Target, a U-box domain-containing protein from Emiliania huxleyi (possibly one domain of it): MAVAKRPPSVEEEEPPADFVCPITTEVMSDPVMAADGQSYERMAIERWLATKSTSPLTGEELEFTRLFPNHTLRRVIRQWQETARS

Starting minibinder, 94 residues: NYMEVKERDGRIIVRFNGRELIFPYEIKDGKVTLQFIENGEIKFEAIGKSAETVAPQLFAFFRKLVKNSREFRNAREARREVLAILEEKVKEAQ

Structure prediction before any mutation:
Amino acid sequence: MAVAKRPPSVEEEEPPADFVCPITTEVMSDPVMAADGQSYERMAIERWLATKSTSPLTGEELEFTRLFPNHTLRRVIRQWQETARS
Amino acid sequence: NYMEVKERDGRIIVRFNGRELIFPYEIKDGKVTLQFIENGEIKFEAIGKSAETVAPQLFAFFRKLVKNSREFRNAREARREVLAILEEKVKEAQ
Repeated sequence: MAVAKRPPSVEEEEPPADFVCPITTEVMSDPVMAADGQSYERMAIERWLATKSTSPLTGEELEFTRLFPNHTLRRVIRQWQETARS
Repeated sequence: NYMEVKERDGRIIVRFNGRELIFPYEIKDGKVTLQFIENGEIKFEAIGKSAETVAPQLFAFFRKLVKNSREFRNAREARREVLAILEEKVKEAQ
């Protein structure tokens, strides 16, 4: 076995939970808000809504499927990424 | 702190920061059900038509339990491993 898995290190900061998409478990790059009041990665929630009409977090039907960009969250995520990676 | 996920006898067992969490699950009639019961009470329940539908609900539950970034990393990993197990069991049930 030539490749070792890298252990966790103190140099890598785990993102704040609020920055992580519940569907992908990764930091959001284009957060959008759904009818359940939660933000998701746009591509992930769009894919979800292509076949479902339920909240990914609660399993209950969404009142509507329209999504709204979360510009504030996108900005704070980018700021966090700039300082965490520098 | 180690994180480990395994399945035994209709239960998914997650070891998480020195804790052992046991999630009974059921795959029946086209539904996937995952529960966490503590002290005789259902503290968490996720129901969906697929493992993929259940996984975000489980992750939301894990986020409530974590205290720091190391625990959050483990929660993200545990969620992925639980999804993989549930997907395997759904295929076996078909």

The target site combined a nonpolar patch (Val20, Pro22, Trp48, Pro56) with an acidic edge (Glu14, Glu26). Binder helix 1 lay on the patch through Thr53, Pro56 and Phe59. Helix 2 set Phe72 against the target's Glu14, Ala17 and Val20 and met the acidic edge with arginines. All structures and outcomes here came from a predictive model, and binding was never measured.

Each round made substitutions in the incumbent, the best binder up to that point.

## Round 1: Pro56 and Gln57

Pro56→Asn with Gln57→Leu sharply decreased predicted affinity. In helix 1, the proline had rested on the target's Trp48 and Pro56, while the glutamine grazed the adjoining target loop. The variant could not be placed reliably. Losing the nonpolar proline ring may have hurt, but the two effects were not separated.

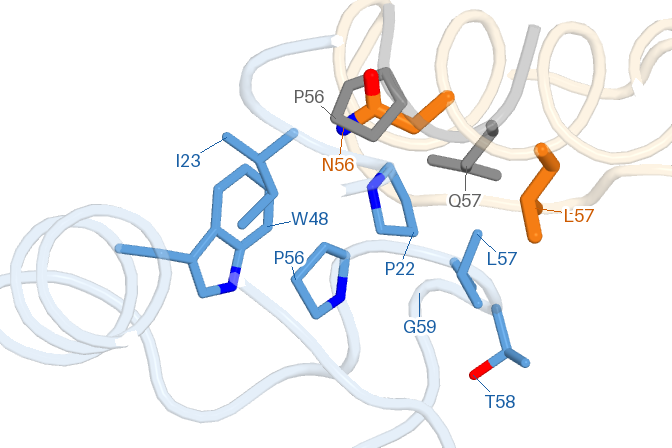
Pro56→Asn and Gln57→Leu near target Trp48 and Pro56, with old side chains in gray, new ones in orange and target residues in blue. In every panel, a dashed line is a polar contact in that particular model; the description keeps to bonds found in a majority of the models.

## Round 2: Glu52

Glu52→Asn gave a much poorer predicted binder, with no dependable binding mode. This helix 1 glutamate had only brushed target Trp48, so its contacts did not explain the loss.

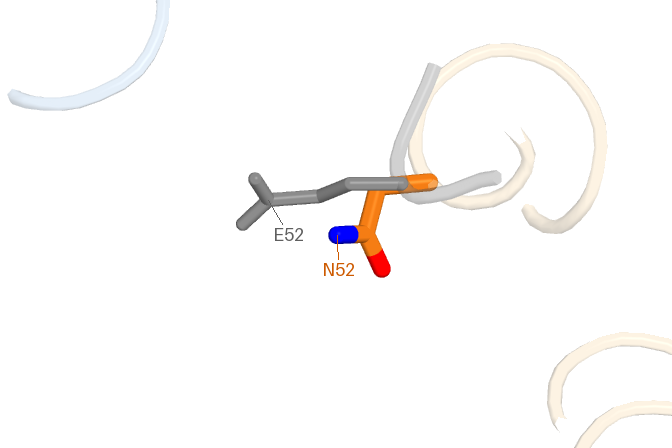
Glu52→Asn, with no target residue near enough to draw.

## Round 3: Phe59 and Arg63

With Phe59→Val and Arg63→Phe, the design was predicted to bind far more weakly. Phe59 had covered target Val20, Pro22 and Thr25, and Arg63, one turn along helix 1, had skimmed that patch. No convincing complex emerged. Valine may have been too short, although the lost charge could also have mattered.

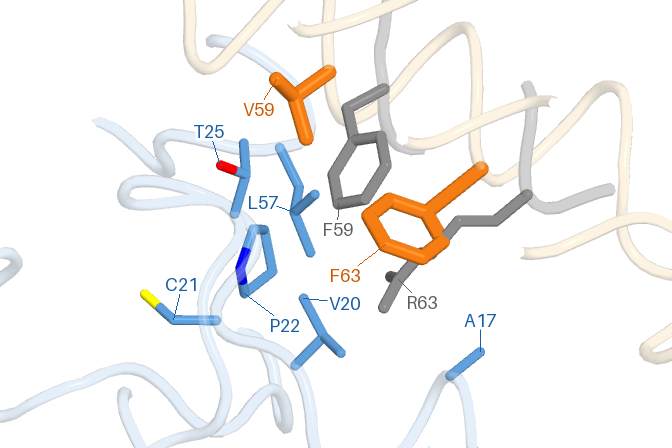
Phe59→Val and Arg63→Phe beside target Ala17, Val20, Pro22 and Thr25.

## Round 4: Arg80

Arg80→Lys left predicted affinity about the same and was not kept. The helix 2 arginine had made a hydrogen bond to target Thr25 and a salt bridge with Glu26, whereas lysine only grazed both. A nearby positive charge may have sufficed.

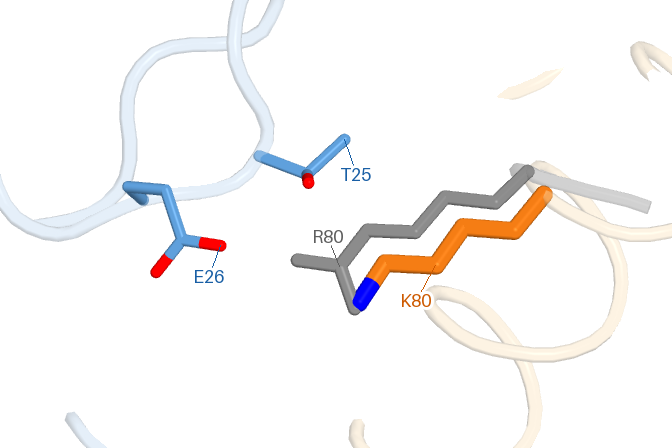
Arg80→Lys beside target Thr25 and Glu26.

## Round 5: Glu52 and Arg76

Glu52→Ser plus Arg76→Asn was predicted to destabilize the complex severely. From helix 2, Arg76 had formed salt bridges with target Glu14 and Glu26 and a hydrogen bond to the Thr25 backbone. Short, neutral asparagine probably could not replace these, but the variant's placement was uncertain and Glu52 had changed too.

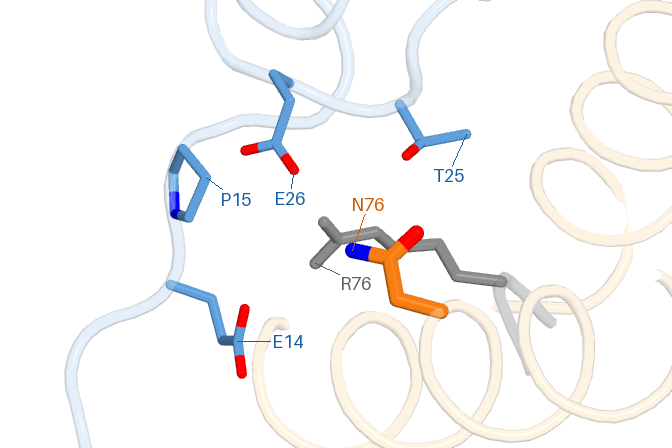
Arg76→Asn among target Glu14, Thr25 and Glu26.

## Round 6: Met3 and Ser69

Predicted affinity decreased with Met3→Phe and Ser69→Lys. Met3, in a binder loop, had no lasting target contact, while Ser69 in helix 2 had leaned on target Glu14. Without a trustworthy model of the new complex, the cause remained open.

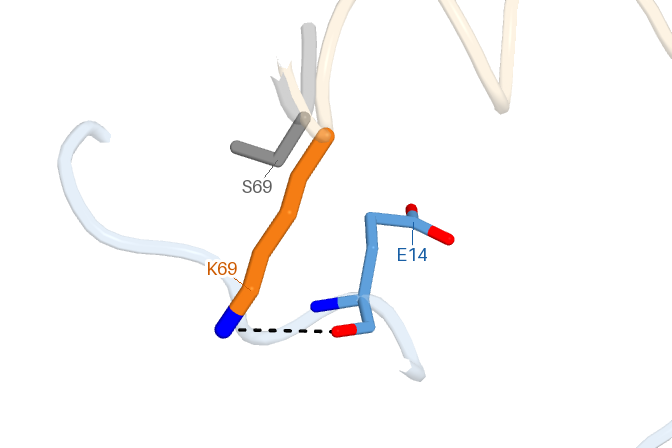
Ser69→Lys next to target Glu14.

## Round 7: Ser69 and Arg76

Ser69→Asn and Arg76→Leu produced a far poorer predicted binder that could not be positioned with confidence. Both original residues had touched target Glu14. Leucine cannot form salt bridges, making it a plausible but unproven cause of the loss at this acidic edge.

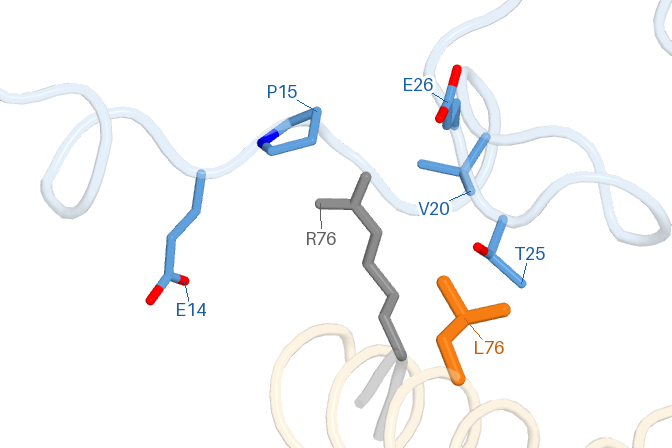
Arg76→Leu near target Glu14, Val20 and Glu26.

## Round 8: Phe72 and Arg79

The variant carrying Phe72→Trp and Arg79→Asn was predicted to bind more weakly. Phe72 had sat against target Glu14, Ala17 and Val20, and Arg79 had hydrogen-bonded to the target's Ile23 backbone and rested on Thr25. The new contacts were uncertain, though the larger indole ring may have fitted poorly.

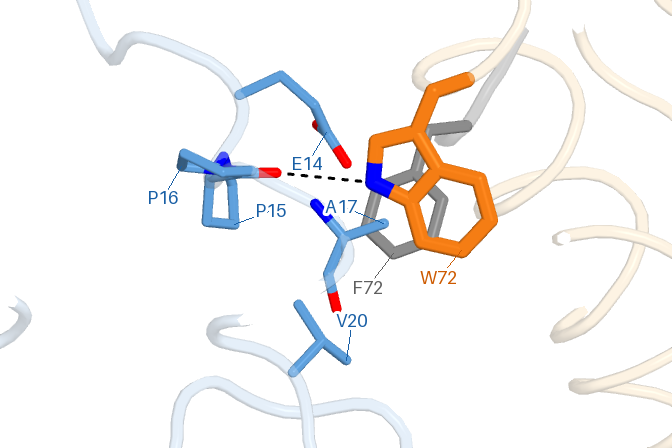
Phe72→Trp by target Glu14, Ala17 and Val20.

## Round 9: Glu7 and Arg63

Glu7→Val with Arg63→Lys greatly decreased predicted affinity and left no reliable binding mode. Glu7, in binder strand 1, had no persistent target contact, and Arg63 had only skimmed target Ala17, Val20 and Pro22. Such sparse contacts did not account for the drop.

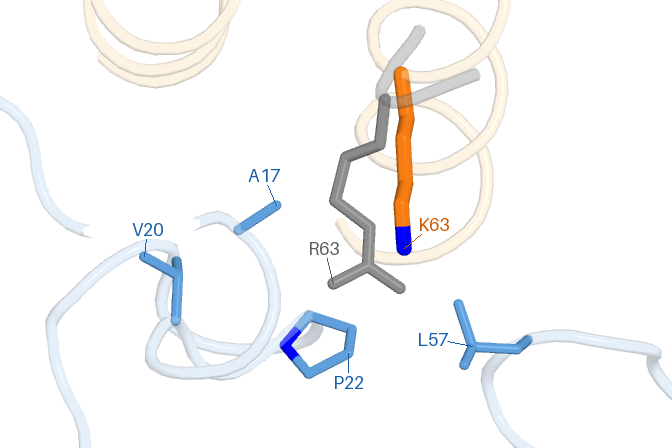
Arg63→Lys near target Ala17, Val20 and Pro22.

## Round 10: Ser69

Ser69→His alone was predicted to destabilize the complex strongly. Serine had fitted against target Glu14, and the variant had no well-defined placement. A rigid imidazole ring may have been hard to accommodate beside that target loop.

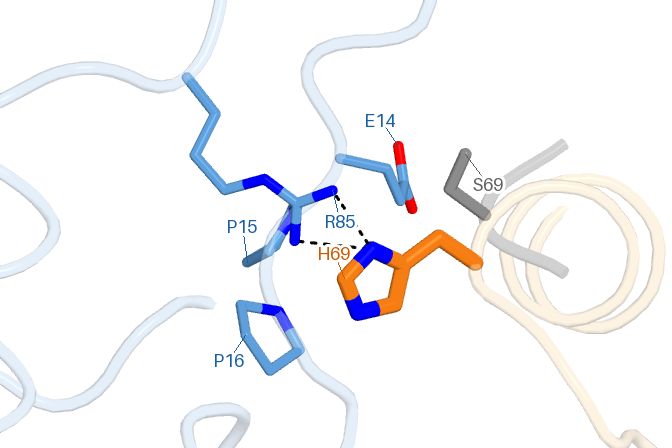
Ser69→His beside target Glu14, Pro15 and Pro16.

## Round 11: Thr53 and Ser69

Thr53→Glu with Ser69→Lys increased predicted affinity, and the variant became the incumbent. Position 53 still lay against target Trp48 and Lys52, and position 69 against target Glu14. Each new side chain thus sat near an opposite charge, which may have helped, though neither formed a modelled salt bridge.

The gain came even though binder Arg73 lost its backbone hydrogen bond to target Glu14, and binder Arg76 lost its packing there and its salt bridge with target Glu26. Since Lys69 had also appeared in the poorer variant of round 6, the accompanying substitution evidently mattered.

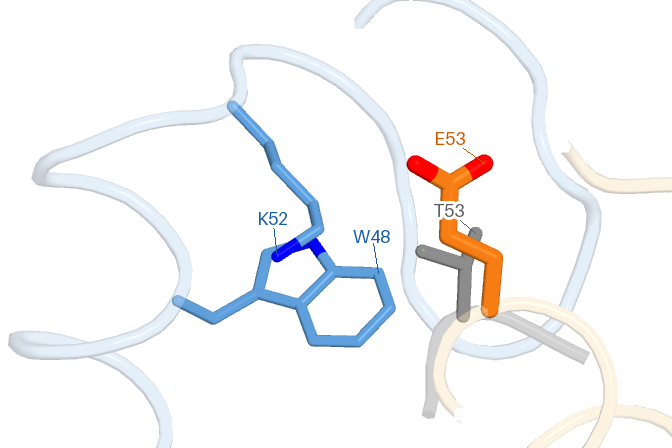
Thr53→Glu by target Trp48 and Lys52.

## Round 12: Glu52 and Phe72

Glu52→Ile plus Phe72→Tyr made a much poorer predicted binder than the new incumbent. Glu52 had lightly touched target Trp48 and Lys52, and Phe72 had rested on target Glu14 and Ala17. No credible complex was obtained, and either the lost charge or the added hydroxyl could have been responsible.

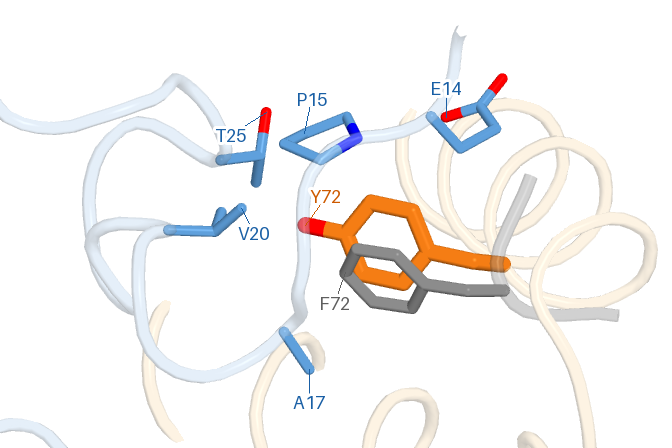
Phe72→Tyr near target Glu14, Ala17 and Val20.

## Round 13: Arg79

After Arg79→Pro, predicted affinity decreased steeply and the binding mode became uncertain. In this incumbent the arginine had only brushed target Pro22 and Thr25. Proline lacks the backbone NH needed for helical hydrogen bonding, so distortion of helix 2 was the likelier cause.

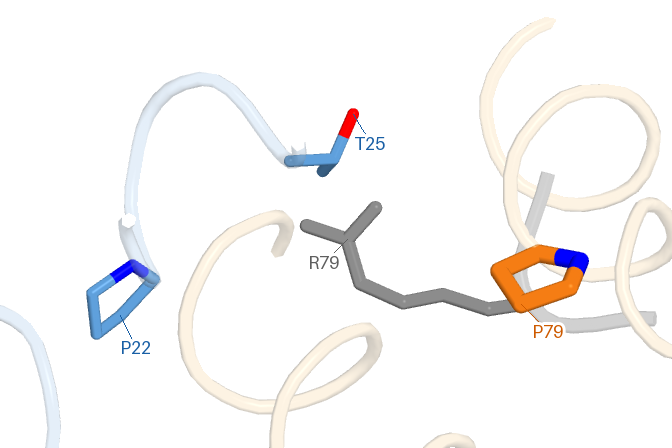
Arg79→Pro beside target Pro22 and Thr25.

## Round 14: Phe59 and Arg73

Together, Phe59→Ile and Arg73→Gln were predicted to destabilize the complex greatly. Phe59 had pressed on target Val20 and Pro22, while Arg73 had made only glancing contact with target Glu11 and Glu14. That suggested the missing ring as the cause, but the variant could not be modelled reliably and neither change was isolated.

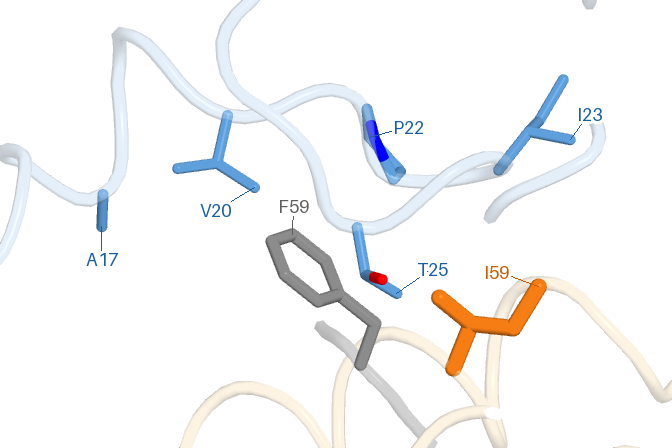
Phe59→Ile near target Val20, Pro22 and Thr25.

## Round 15: Glu53 and Phe59

Glu53→Ala with Phe59→Tyr left predicted affinity essentially unchanged, so the incumbent stayed. Alanine kept contact with target Lys52 but lost Trp48. Tyrosine retained target Val20 and Pro22 and added Thr25. Elsewhere, binder Phe72 reached target Pro15, Arg76 regained its salt bridge with target Glu26, and Arg79 settled on target Thr25. A similar aromatic ring seemed acceptable at 59, although opposing effects might have cancelled.

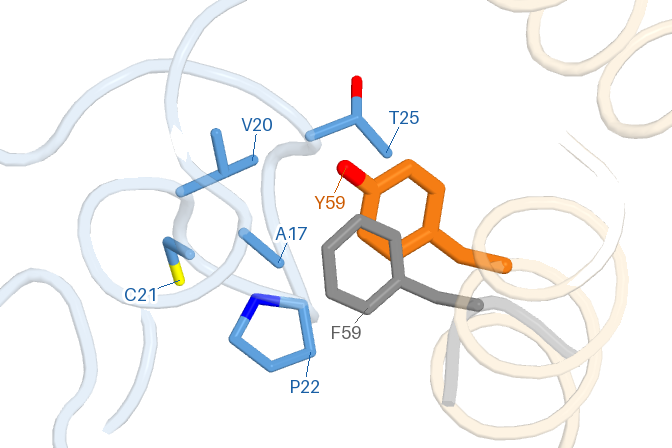
Phe59→Tyr by target Val20, Pro22 and Thr25.

## Round 16: Phe59

With Phe59→Val alone, the design was predicted to bind much more weakly and had no dependable placement. Small, β-branched valine presumably could not cover target Val20 and Pro22 as the ring had, and it is also less suited to a helix.

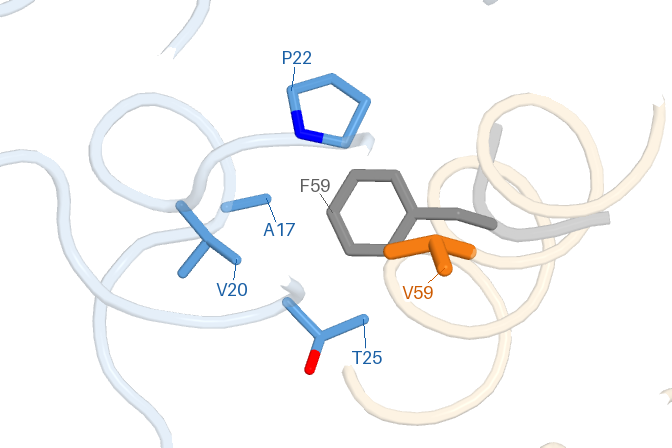
Phe59→Val beside target Val20, Pro22 and Thr25.

## Round 17: Ala60

Ala60→Gly gave a far better predicted binder and was carried forward. Both residues only grazed target Leu57, but their helix 1 neighbours gained hydrogen bonds: Gln57 backbone to backbone with target Pro56, and Arg63 to target Gln38. Binder Lys69 also bonded to the target's Glu14 backbone. Glycine usually costs helix stability, but removing the methyl group may have let this helix seat more closely.

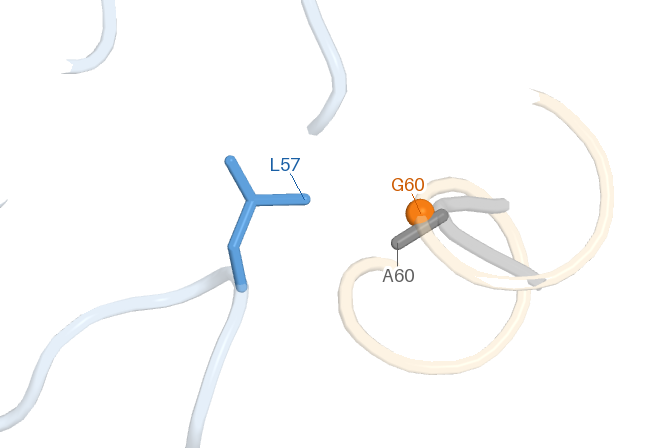
Ala60→Gly next to target Leu57.

## Round 18: Glu52 and Phe59

Glu52→Trp and Phe59→Met caused a large decrease in predicted affinity. Position 52 stayed in light contact, now with target Ile23 and Trp48. Methionine only skimmed target Pro22 and Thr25, where phenylalanine had covered Val20 and Pro22.

Binder Gln57 lost its packing on target Thr58, and Arg63 lost its contacts with target Ala17 and Gln38. This apparent loosening of helix 1 may have outweighed gains on helix 2, including a restored salt bridge from Arg76 to target Glu26.

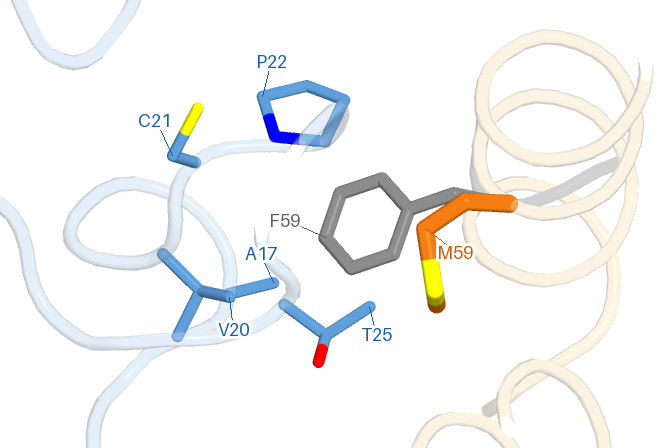
Phe59→Met near target Val20, Pro22 and Thr25.

## Round 19: Phe16 and Arg79

The variant with Phe16→Met and Arg79→Asn was predicted to bind more tightly and replaced the incumbent. Position 16, in binder strand 2, had no lasting target contact before or after. Arg79 had brushed target Pro22 and Thr25, and asparagine brushed only Thr25.

New contacts arose elsewhere: binder Phe59 met target Thr25, Arg76 met target Pro15, and Arg80 hydrogen-bonded to the target's Thr25 backbone. The benefit was probably indirect and could not be assigned to either substitution.

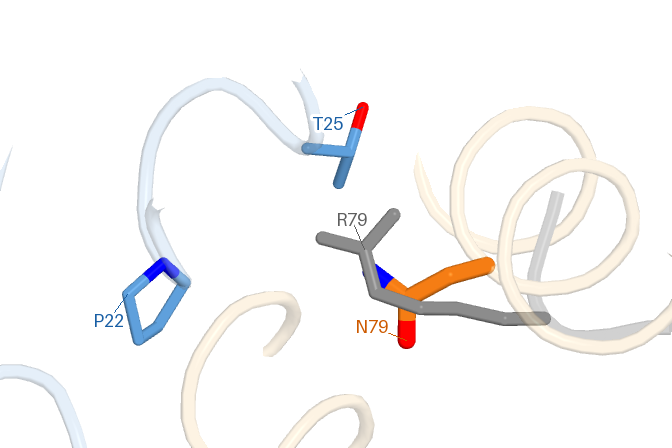
Arg79→Asn beside target Pro22 and Thr25.

## The resulting design

The best design overall came from round 19 and was a far better predicted binder than the start, with a confidently modelled interface. It carried Phe16→Met, Thr53→Glu, Ala60→Gly, Ser69→Lys and Arg79→Asn.

Final sequence: NYMEVKERDGRIIVRMNGRELIFPYEIKDGKVTLQFIENGEIKFEAIGKSAEEVAPQLFGFFRKLVKNKREFRNAREANREVLAILEEKVKEAQ

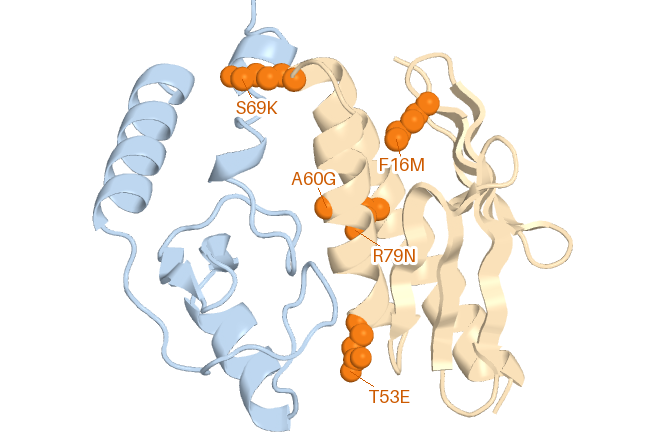
The whole final complex, with the target in pale blue, the binder in pale orange and side chains that differ from the start as orange spheres.

## What the target wants

On binder helix 1, the predictions favored an aromatic ring at 59 over target Val20, Pro22 and Thr25, and glycine at 60, the only gain traced to a single substitution. Binder Glu53 and Pro56 covered target Trp48, while the Gln57 backbone and Arg63 supplied hydrogen bonds.

On helix 2, they favored phenylalanine at 72 against target Ala17 and Val20, with long, positive side chains along the acidic edge. Binder Lys69 and Arg73 lay on target Glu14, Arg76 bridged target Glu14 and Glu26, and either arginine or lysine served at 80.

The predictions argued against valine at binder position 59, histidine at 69, proline at 79 and asparagine at 52. Every variant that lost the aromatic ring at 59 or replaced binder Glu52, Pro56, Gln57, Arg63, Phe72, Arg73 or Arg76 was also a poorer predicted binder, though most of that evidence came from paired substitutions.